# A helical minibinder against a nuclear transport factor 2 family protein

The target, a nuclear transport factor 2 family protein from the Terrabacteria group: MANATELYFKLVEAIQAGDDAATRAMFSPDFVLYQDGGMPYGGTYRGVDEFMELWGRVVATWGGTHFEPLYQIADPNGTRICAVVYFKAKPGSSKVTETVDTTLAEIWEFKDGQAVEARIW

The starting binder, 91 residues long: GSDEEYEDFDEVVEILRKLHQAINEIFEKLLDSDDEEERKKLMEEHQMMQKALHKILKAVHTNDVDKEELIERLKDILESAEKKREEDSDS

Folding the sequences together gives this model.
Amino acid sequence: MANATELYFKLVEAIQAGDDAATRAMFSPDFVLYQDGGMPYGGTYRGVDEFMELWGRVVATWGGTHFEPLYQIADPNGTRICAVVYFKAKPGSSKVTETVDTTLAEIWEFKDGQAVEARIW
Amino acid sequence: GSDEEYEDFDEVVEILRKLHQAINEIFEKLLDSDDEEERKKLMEEHQMMQKALHKILKAVHTNDVDKEELIERLKDILESAEKKREEDSDS
């Protein structure tokens, strides 16, 4: 059985490659994502279509599409992974002329080879 | 895994969650601010947090730091960020 670390990086590769079919195949029909409410796009996103909507809002907010995992830890069962992900951001005001290197934290849970839950901060 | 390994996972997750909630509060303010001095202060706070975080994550990657030290250093980063925000809000 592929563990959460292997599945997470497979998902990241598919997303980074822009491979829509491979990306969508990694999501359970029951998938749910909780985005921290401190962000303008905070809320609950159900299924891969709504995940793609969240991605679009993140890109619109920050102007970036590149994420790079920096750190991860998996639970002992190998079903959940917590990752710290690099993200290049241009915080949304027209007055910011420089990008910043920042991070976000994610927890992903996989079941039967597909993502069933994520939490992002 | 063991119960101790689950406790370590849960503890790292909780600290990272809180730290990134603090980062998100900074960015929420940046998205709404056009005050140059406020933005500079917020960006400096963010940069300090990110520099400390990157340093410890790099040390973990190179095996210079074990899990117990990672947790301790992450707690230090979080405590420092919380204390600075308290000082700034007291005007």

The site lay mainly on the target's strands, including Tyr71, Ile73, Cys82, Val84, Thr102 to Ala105 and Trp121, bordered by loops and by Trp62 on a helix. The binder's first two helices made most of the contacts, with a small contribution from its third. All structures and binding effects described here were computed, and none was measured.

Each mutant was made from the working design, the best found up to that point, and compared with it. Edited residues always belong to the binder.

## The first helix and its neighbours

Once glutamine in place of Asn24, tyrosine in place of Phe27, alanine in place of Leu30 and histidine in place of Gln50 were introduced, the predicted interaction weakened sharply. No reliable pose emerged. Phe27 had rested against target Trp62, Pro91 and Val100, a nonpolar setting that may suit a hydroxyl poorly, and Gln50 had hydrogen-bonded to target Thr103.

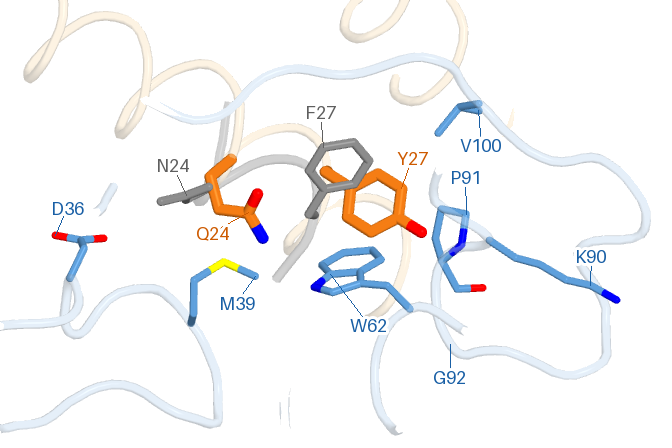
Tyrosine in place of Phe27 and glutamine in place of Asn24, overlaid on the earlier pose near target Met39, Trp62 and Val100, with old side chains gray, new ones orange and target residues blue. These views use one predicted model apiece and draw its polar contacts as dashes; the text follows the consensus of the predictions, so the two can differ.

Isoleucine in place of Phe9, proline in place of Leu31, phenylalanine in place of His46 and methionine in place of Leu70 yielded a much looser predicted binder, in a different pose. Phe9 had spanned target Ile73, Ala74, Asp75, Arg80 and Cys82, whereas isoleucine reached only Ile73 and Ala74. The hydrogen bond from His46 to target Thr102 disappeared, and proline may have disturbed the first helix.

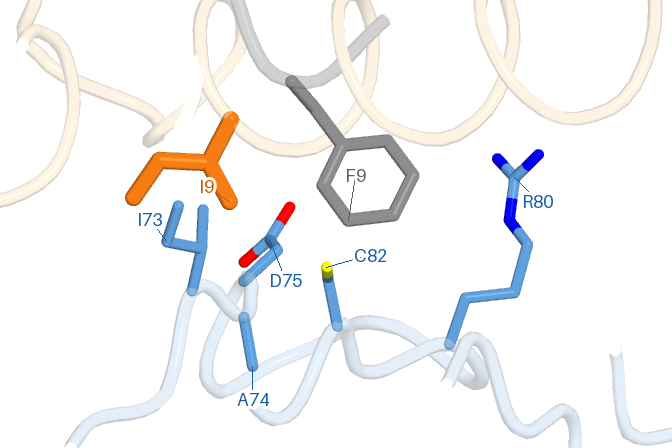
Isoleucine in place of Phe9, with target Ile73, Ala74, Asp75, Arg80 and Cys82.

With isoleucine in place of Glu5, arginine in place of Asn24 and asparagine in place of Glu28, predicted affinity was retained. Arginine added hydrogen bonds to target Thr102 and the backbone of Thr103 and Trp121, without net gain for the mutant.

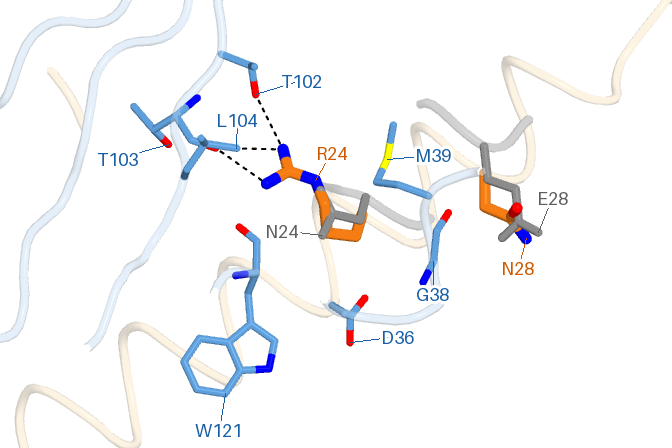
Arginine in place of Asn24 and asparagine in place of Glu28, with target Gly38, Met39, Thr102, Thr103 and Trp121.

When lysine in place of Val13, tryptophan in place of His20, tyrosine in place of Phe27 and valine in place of Leu31 were introduced, modelled binding weakened greatly. The complex could not be placed with confidence. His20 had fitted among target Val84, Leu104, Ala105 and Trp121 while hydrogen-bonding to Thr103. Tryptophan may have been too bulky there, and lysine brought charge to a nonpolar patch.

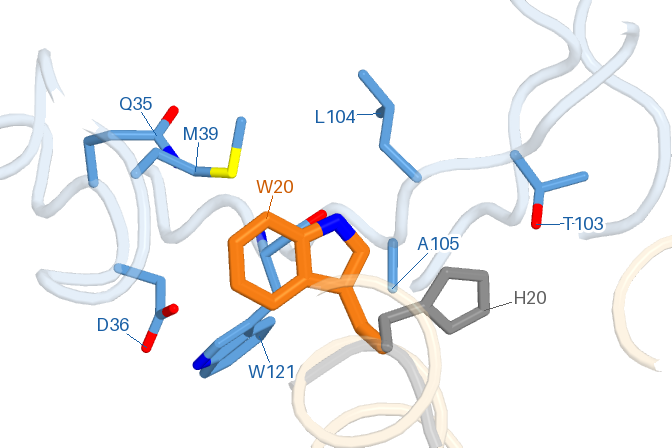
Tryptophan in place of His20, overlaid on the earlier pose near target Thr103, Leu104, Ala105 and Trp121.

Leucine in place of Phe9 and glutamate in place of Asn24 gave a far looser predicted binder, again with no dependable pose. Either loss of the broad ring or a new negative charge near target Asp36 could have been responsible.

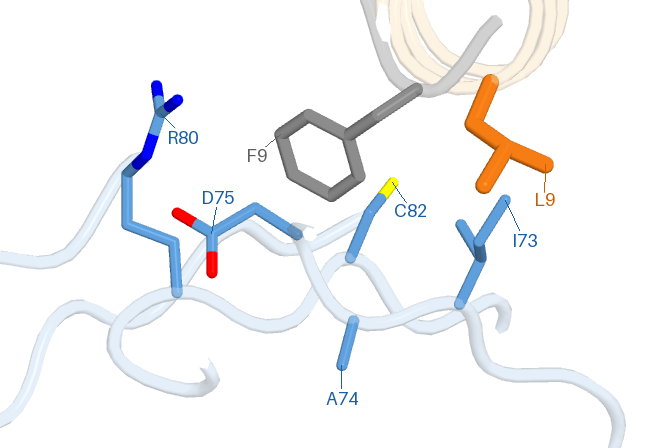
Leucine in place of Phe9, overlaid on the earlier pose near target Ile73, Arg80 and Cys82.

## The second helix and the central strands

With leucine in place of Arg17, histidine in place of Leu31 and isoleucine in place of Leu57, predicted affinity was greatly diminished. Position 31 left target Pro40 and Gly92, and binder Leu16 lost target Tyr71. Isoleucine still touched target Tyr71 and Val84, so the contacts only partly explained the fall.

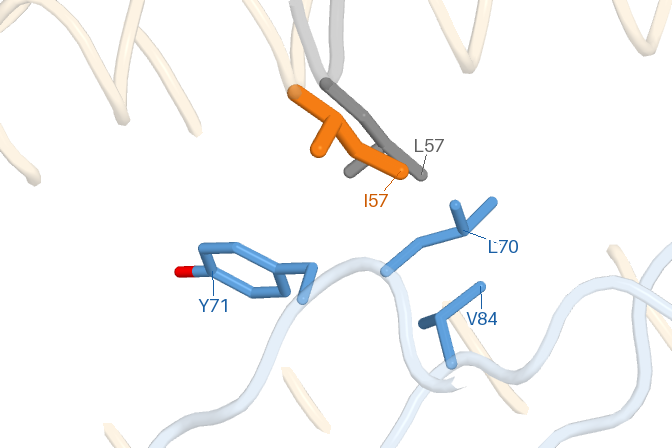
Isoleucine in place of Leu57, with target Leu70, Tyr71 and Val84.

Once alanine in place of Glu28, leucine in place of Met43, lysine in place of His54 and alanine in place of His61 were introduced, the predicted interaction strengthened. His54 had packed against target Leu70; lysine reached Tyr86 and Thr103 and formed a salt bridge and backbone hydrogen bond with Asp101. Position 43 shifted from target Val100 to Glu98. No single edit could be credited, and all four entered the working design.

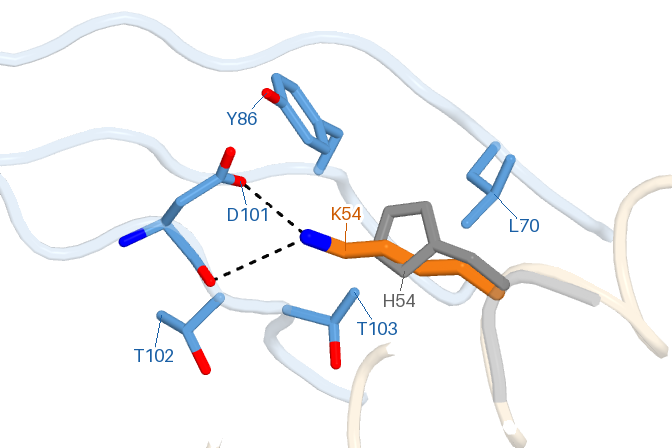
Lysine in place of His54, with target Leu70, Tyr86, Asp101 and Thr103.

Serine in place of Val13 and methionine in place of Phe27 yielded a tighter predicted binder, and both were kept. Serine retained target Cys82 but gave up Ile107, while methionine held the ring's contacts with target Trp62, Val100 and Thr102. Binder Phe9 gained target Ile81 and His20 gained Val84, suggesting that the smaller and more flexible side chains let the helix settle.

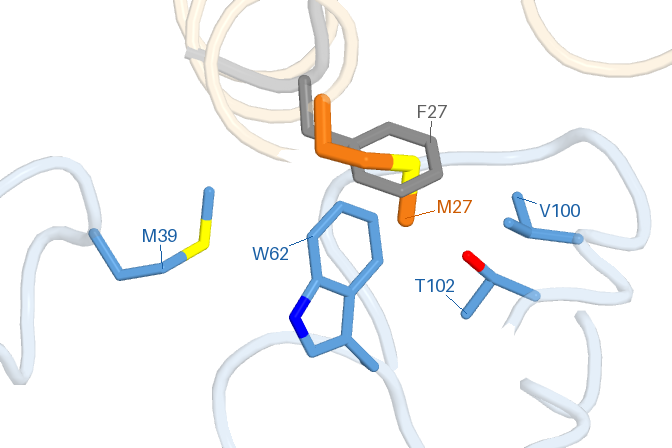
Methionine in place of Phe27, with target Met39, Trp62, Val100 and Thr102.

With threonine in place of His20 and isoleucine in place of Arg39, predicted affinity declined. Threonine kept target Leu104 and Ala105 but lost Val84, Trp121 and the hydrogen bond to Thr103. This probably outweighed isoleucine's new packing against target Lys95 and Val96.

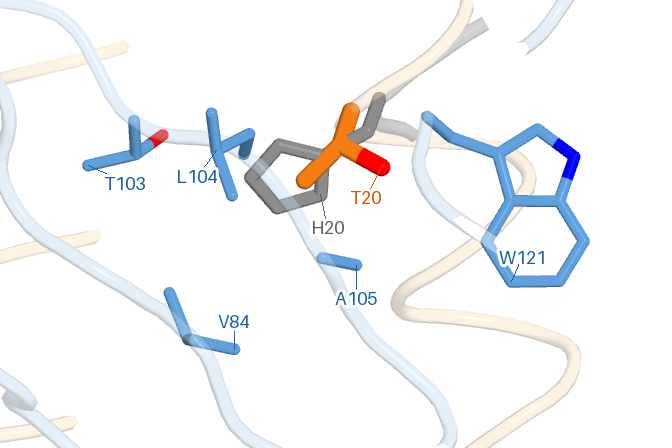
Threonine in place of His20, with target Val84, Thr103, Leu104, Ala105 and Trp121.

After histidine in place of Val12, aspartate in place of Ala28, arginine in place of His46 and valine in place of Leu57 were introduced, the modelled interaction weakened severely. Position 46 lost its hydrogen bond to target Thr102, and the shorter valine no longer reached target Tyr71. New polar contacts, including one from His12 to that tyrosine, apparently did not compensate.

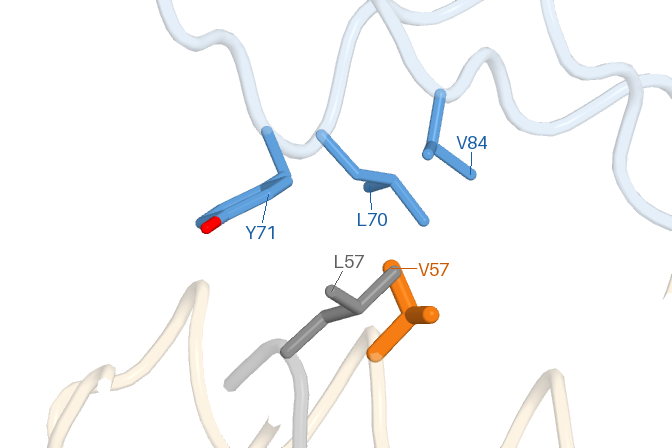
Valine in place of Leu57, with target Leu70, Tyr71 and Val84.

Glycine in place of Tyr6 and valine in place of Leu16 yielded a binder predicted to match the working design. Valine traded target Tyr71 for Cys82 and Ala105 while keeping Val84. Tyr6's hydrogen bond to target Asn77 vanished and seemed dispensable.

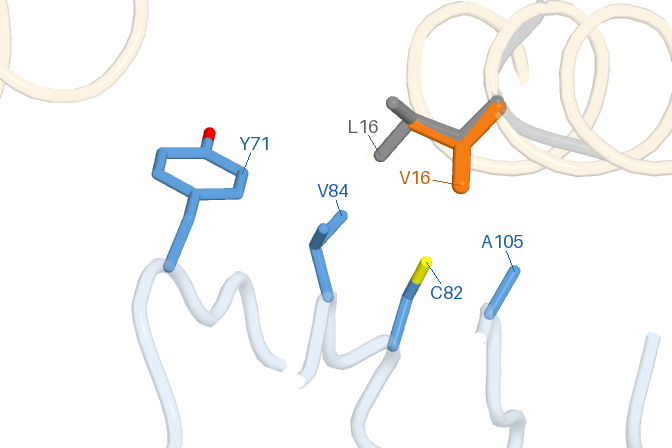
Valine in place of Leu16, with target Tyr71, Cys82, Val84 and Ala105.

With isoleucine in place of His20, glutamine in place of both Leu53 and Lys54, and valine in place of Leu57, predicted affinity fell steeply. Gln53 supplied a hydrogen bond to target Thr103, which isoleucine could not make. However, positions 20 and 57 both lost target Val84, and binder Val12 and Leu16 left target Tyr71, suggesting looser central packing.

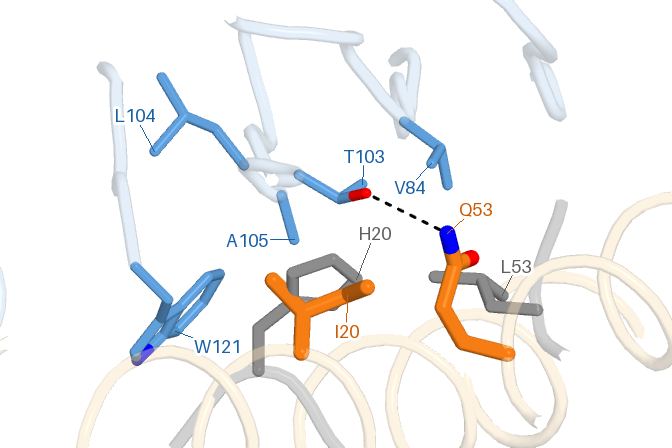
Isoleucine in place of His20 and glutamine in place of Leu53, with target Val84, Thr103, Ala105 and Trp121.

## The rim and the packing around target Tyr71

Once alanine in place of Ser13, tryptophan in place of Leu31 and arginine in place of Lys54 were introduced, the predicted interaction persisted essentially unaltered. Alanine touched target Cys82 as serine had. Tryptophan kept target Thr61 and Trp62 and exchanged Pro40 for Pro91, Ser93 and Ser94, so this edge appeared to have room for bulk.

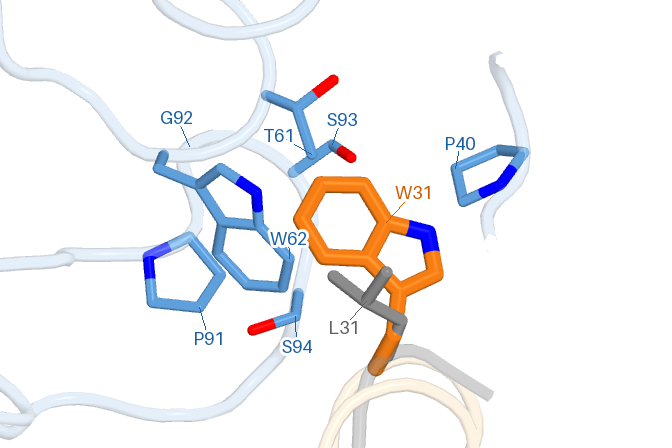
Tryptophan in place of Leu31, with target Pro40, Thr61, Trp62, Pro91 and Ser93.

Isoleucine in place of both Leu16 and Leu43, with valine in place of Leu70, gave a looser predicted binder. Both isoleucines kept their partners and added to them. The short valine lost target Tyr71, a plausible but unisolated cause.

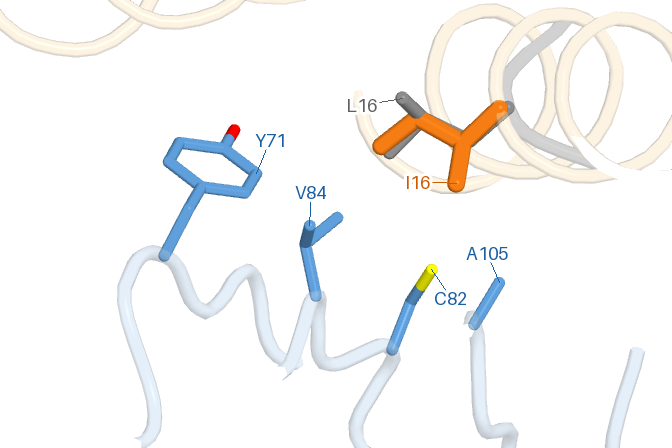
Isoleucine in place of Leu16, with target Tyr71, Cys82, Val84 and Ala105.

With alanine in place of Phe9, threonine in place of Arg17, glutamate in place of Leu31 and tyrosine in place of Leu57, predicted affinity dropped drastically. No trustworthy pose remained. Alanine could hardly have covered Phe9's patch, and glutamate put charge where leucine had met target Pro40 and Trp62.

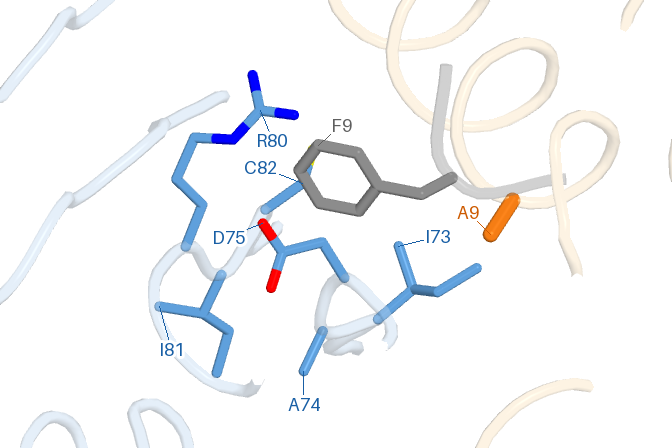
Alanine in place of Phe9, overlaid on the earlier pose near target Ile73, Arg80, Ile81 and Cys82.

When alanine in place of Gly1, arginine in place of Ser2, aspartate in place of Glu5 and lysine in place of Arg39 were introduced, modelled binding stayed about level. Light contacts with target Pro76 were rearranged, and lysine hydrogen-bonded to the backbone of target Lys95. These peripheral positions appeared permissive.

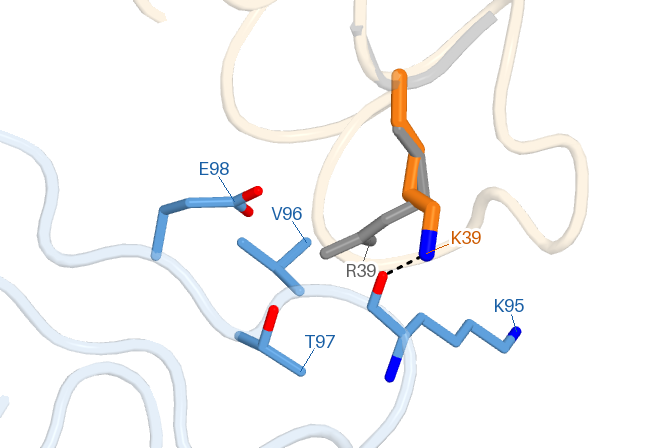
Lysine in place of Arg39, with target Lys95, Val96, Thr97 and Glu98.

Methionine in place of Leu16 and glutamate in place of Lys54 yielded a binder of equivalent predicted strength. Methionine kept target Tyr71 and Val84 and added Cys82. In the working design's model, Lys54 now only grazed target Asp101, as did glutamate. The tolerated charge reversal argued against an essential salt bridge.

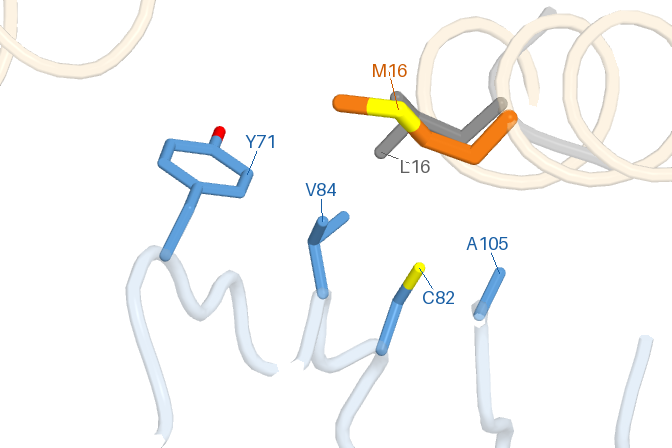
Methionine in place of Leu16, with target Tyr71, Cys82, Val84 and Ala105.

With serine in place of Gly1, glutamate in place of Tyr6 and phenylalanine in place of Leu70, predicted affinity improved, and all three were kept. Glutamate gave up target Asn77 and formed a salt bridge with Arg80, despite lying near the like-charged Asp75. Phenylalanine packed against target Tyr71 as leucine had, perhaps more fully, while serine made no lasting contact. Either the charge pair or the ring may have helped.

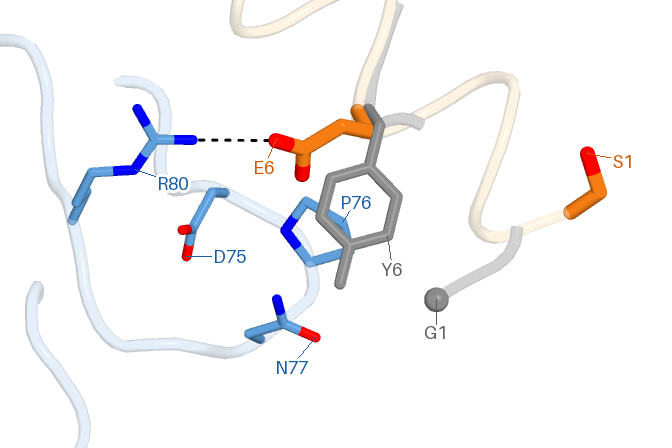
Glutamate in place of Tyr6 and serine in place of Gly1, with target Asp75, Pro76, Asn77 and Arg80.

Once glutamate in place of Gln21 and isoleucine in place of Leu53 were introduced, the predicted interaction remained much the same. Glutamate stayed against target Trp121 but lay near the negative Asp36, and position 53 lost its faint contact with target Thr103. New hydrogen bonds from binder Asn24 and Gln50 may have offset this.

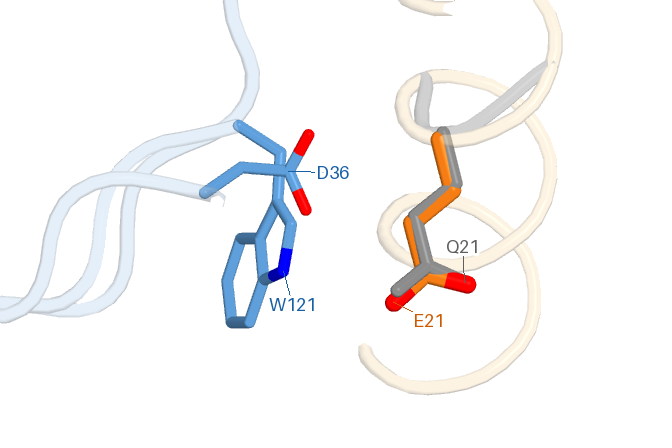
Glutamate in place of Gln21, with target Asp36 and Trp121.

## The interface as a whole

The best design carried Ser1, Glu6, Ser13, Met27, Ala28, Leu43, Lys54, Ala61 and Phe70. It was predicted to bind far better than the starting binder, with a confidently modelled interface.

Its sequence: SSDEEEEDFDEVSEILRKLHQAINEIMAKLLDSDDEEERKKLLEEHQMMQKALKKILKAVATNDVDKEEFIERLKDILESAEKKREEDSDS

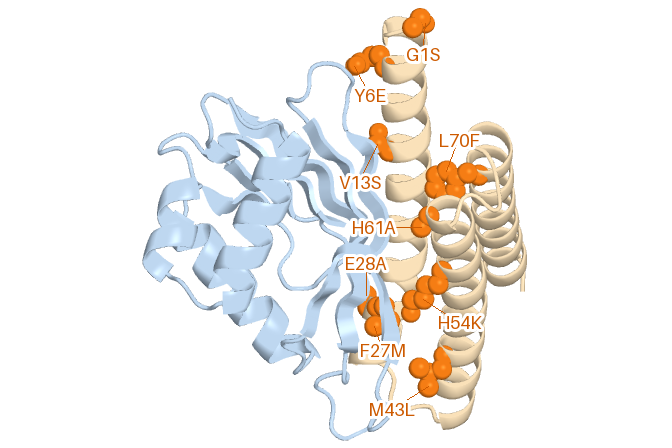
The final complex, with the target pale blue, the binder pale orange and side chains that differ from the start as orange spheres.

The predictions favored three central binder residues: the broad ring of Phe9 over target Ile73 and Cys82, His20 combining packing with a hydrogen bond to target Thr103, and Leu57 spanning target Tyr71 and Val84. They also favored polar His46 and Gln50 beside target Thr102 and Thr103. Every mutant that replaced one of these five fared worse, although each carried other edits too.

Around them, the models favored a small side chain at 13, a nonpolar one at 16, methionine at 27, leucine or tryptophan at 31, glutamate at 6 facing target Arg80, and a large hydrophobic residue at 70 reaching target Tyr71. Positions 5 and 54 accepted varied chemistry. The predictions counselled against tyrosine at 27, charge at 13 or 31, and trading central packing for extra hydrogen bonds.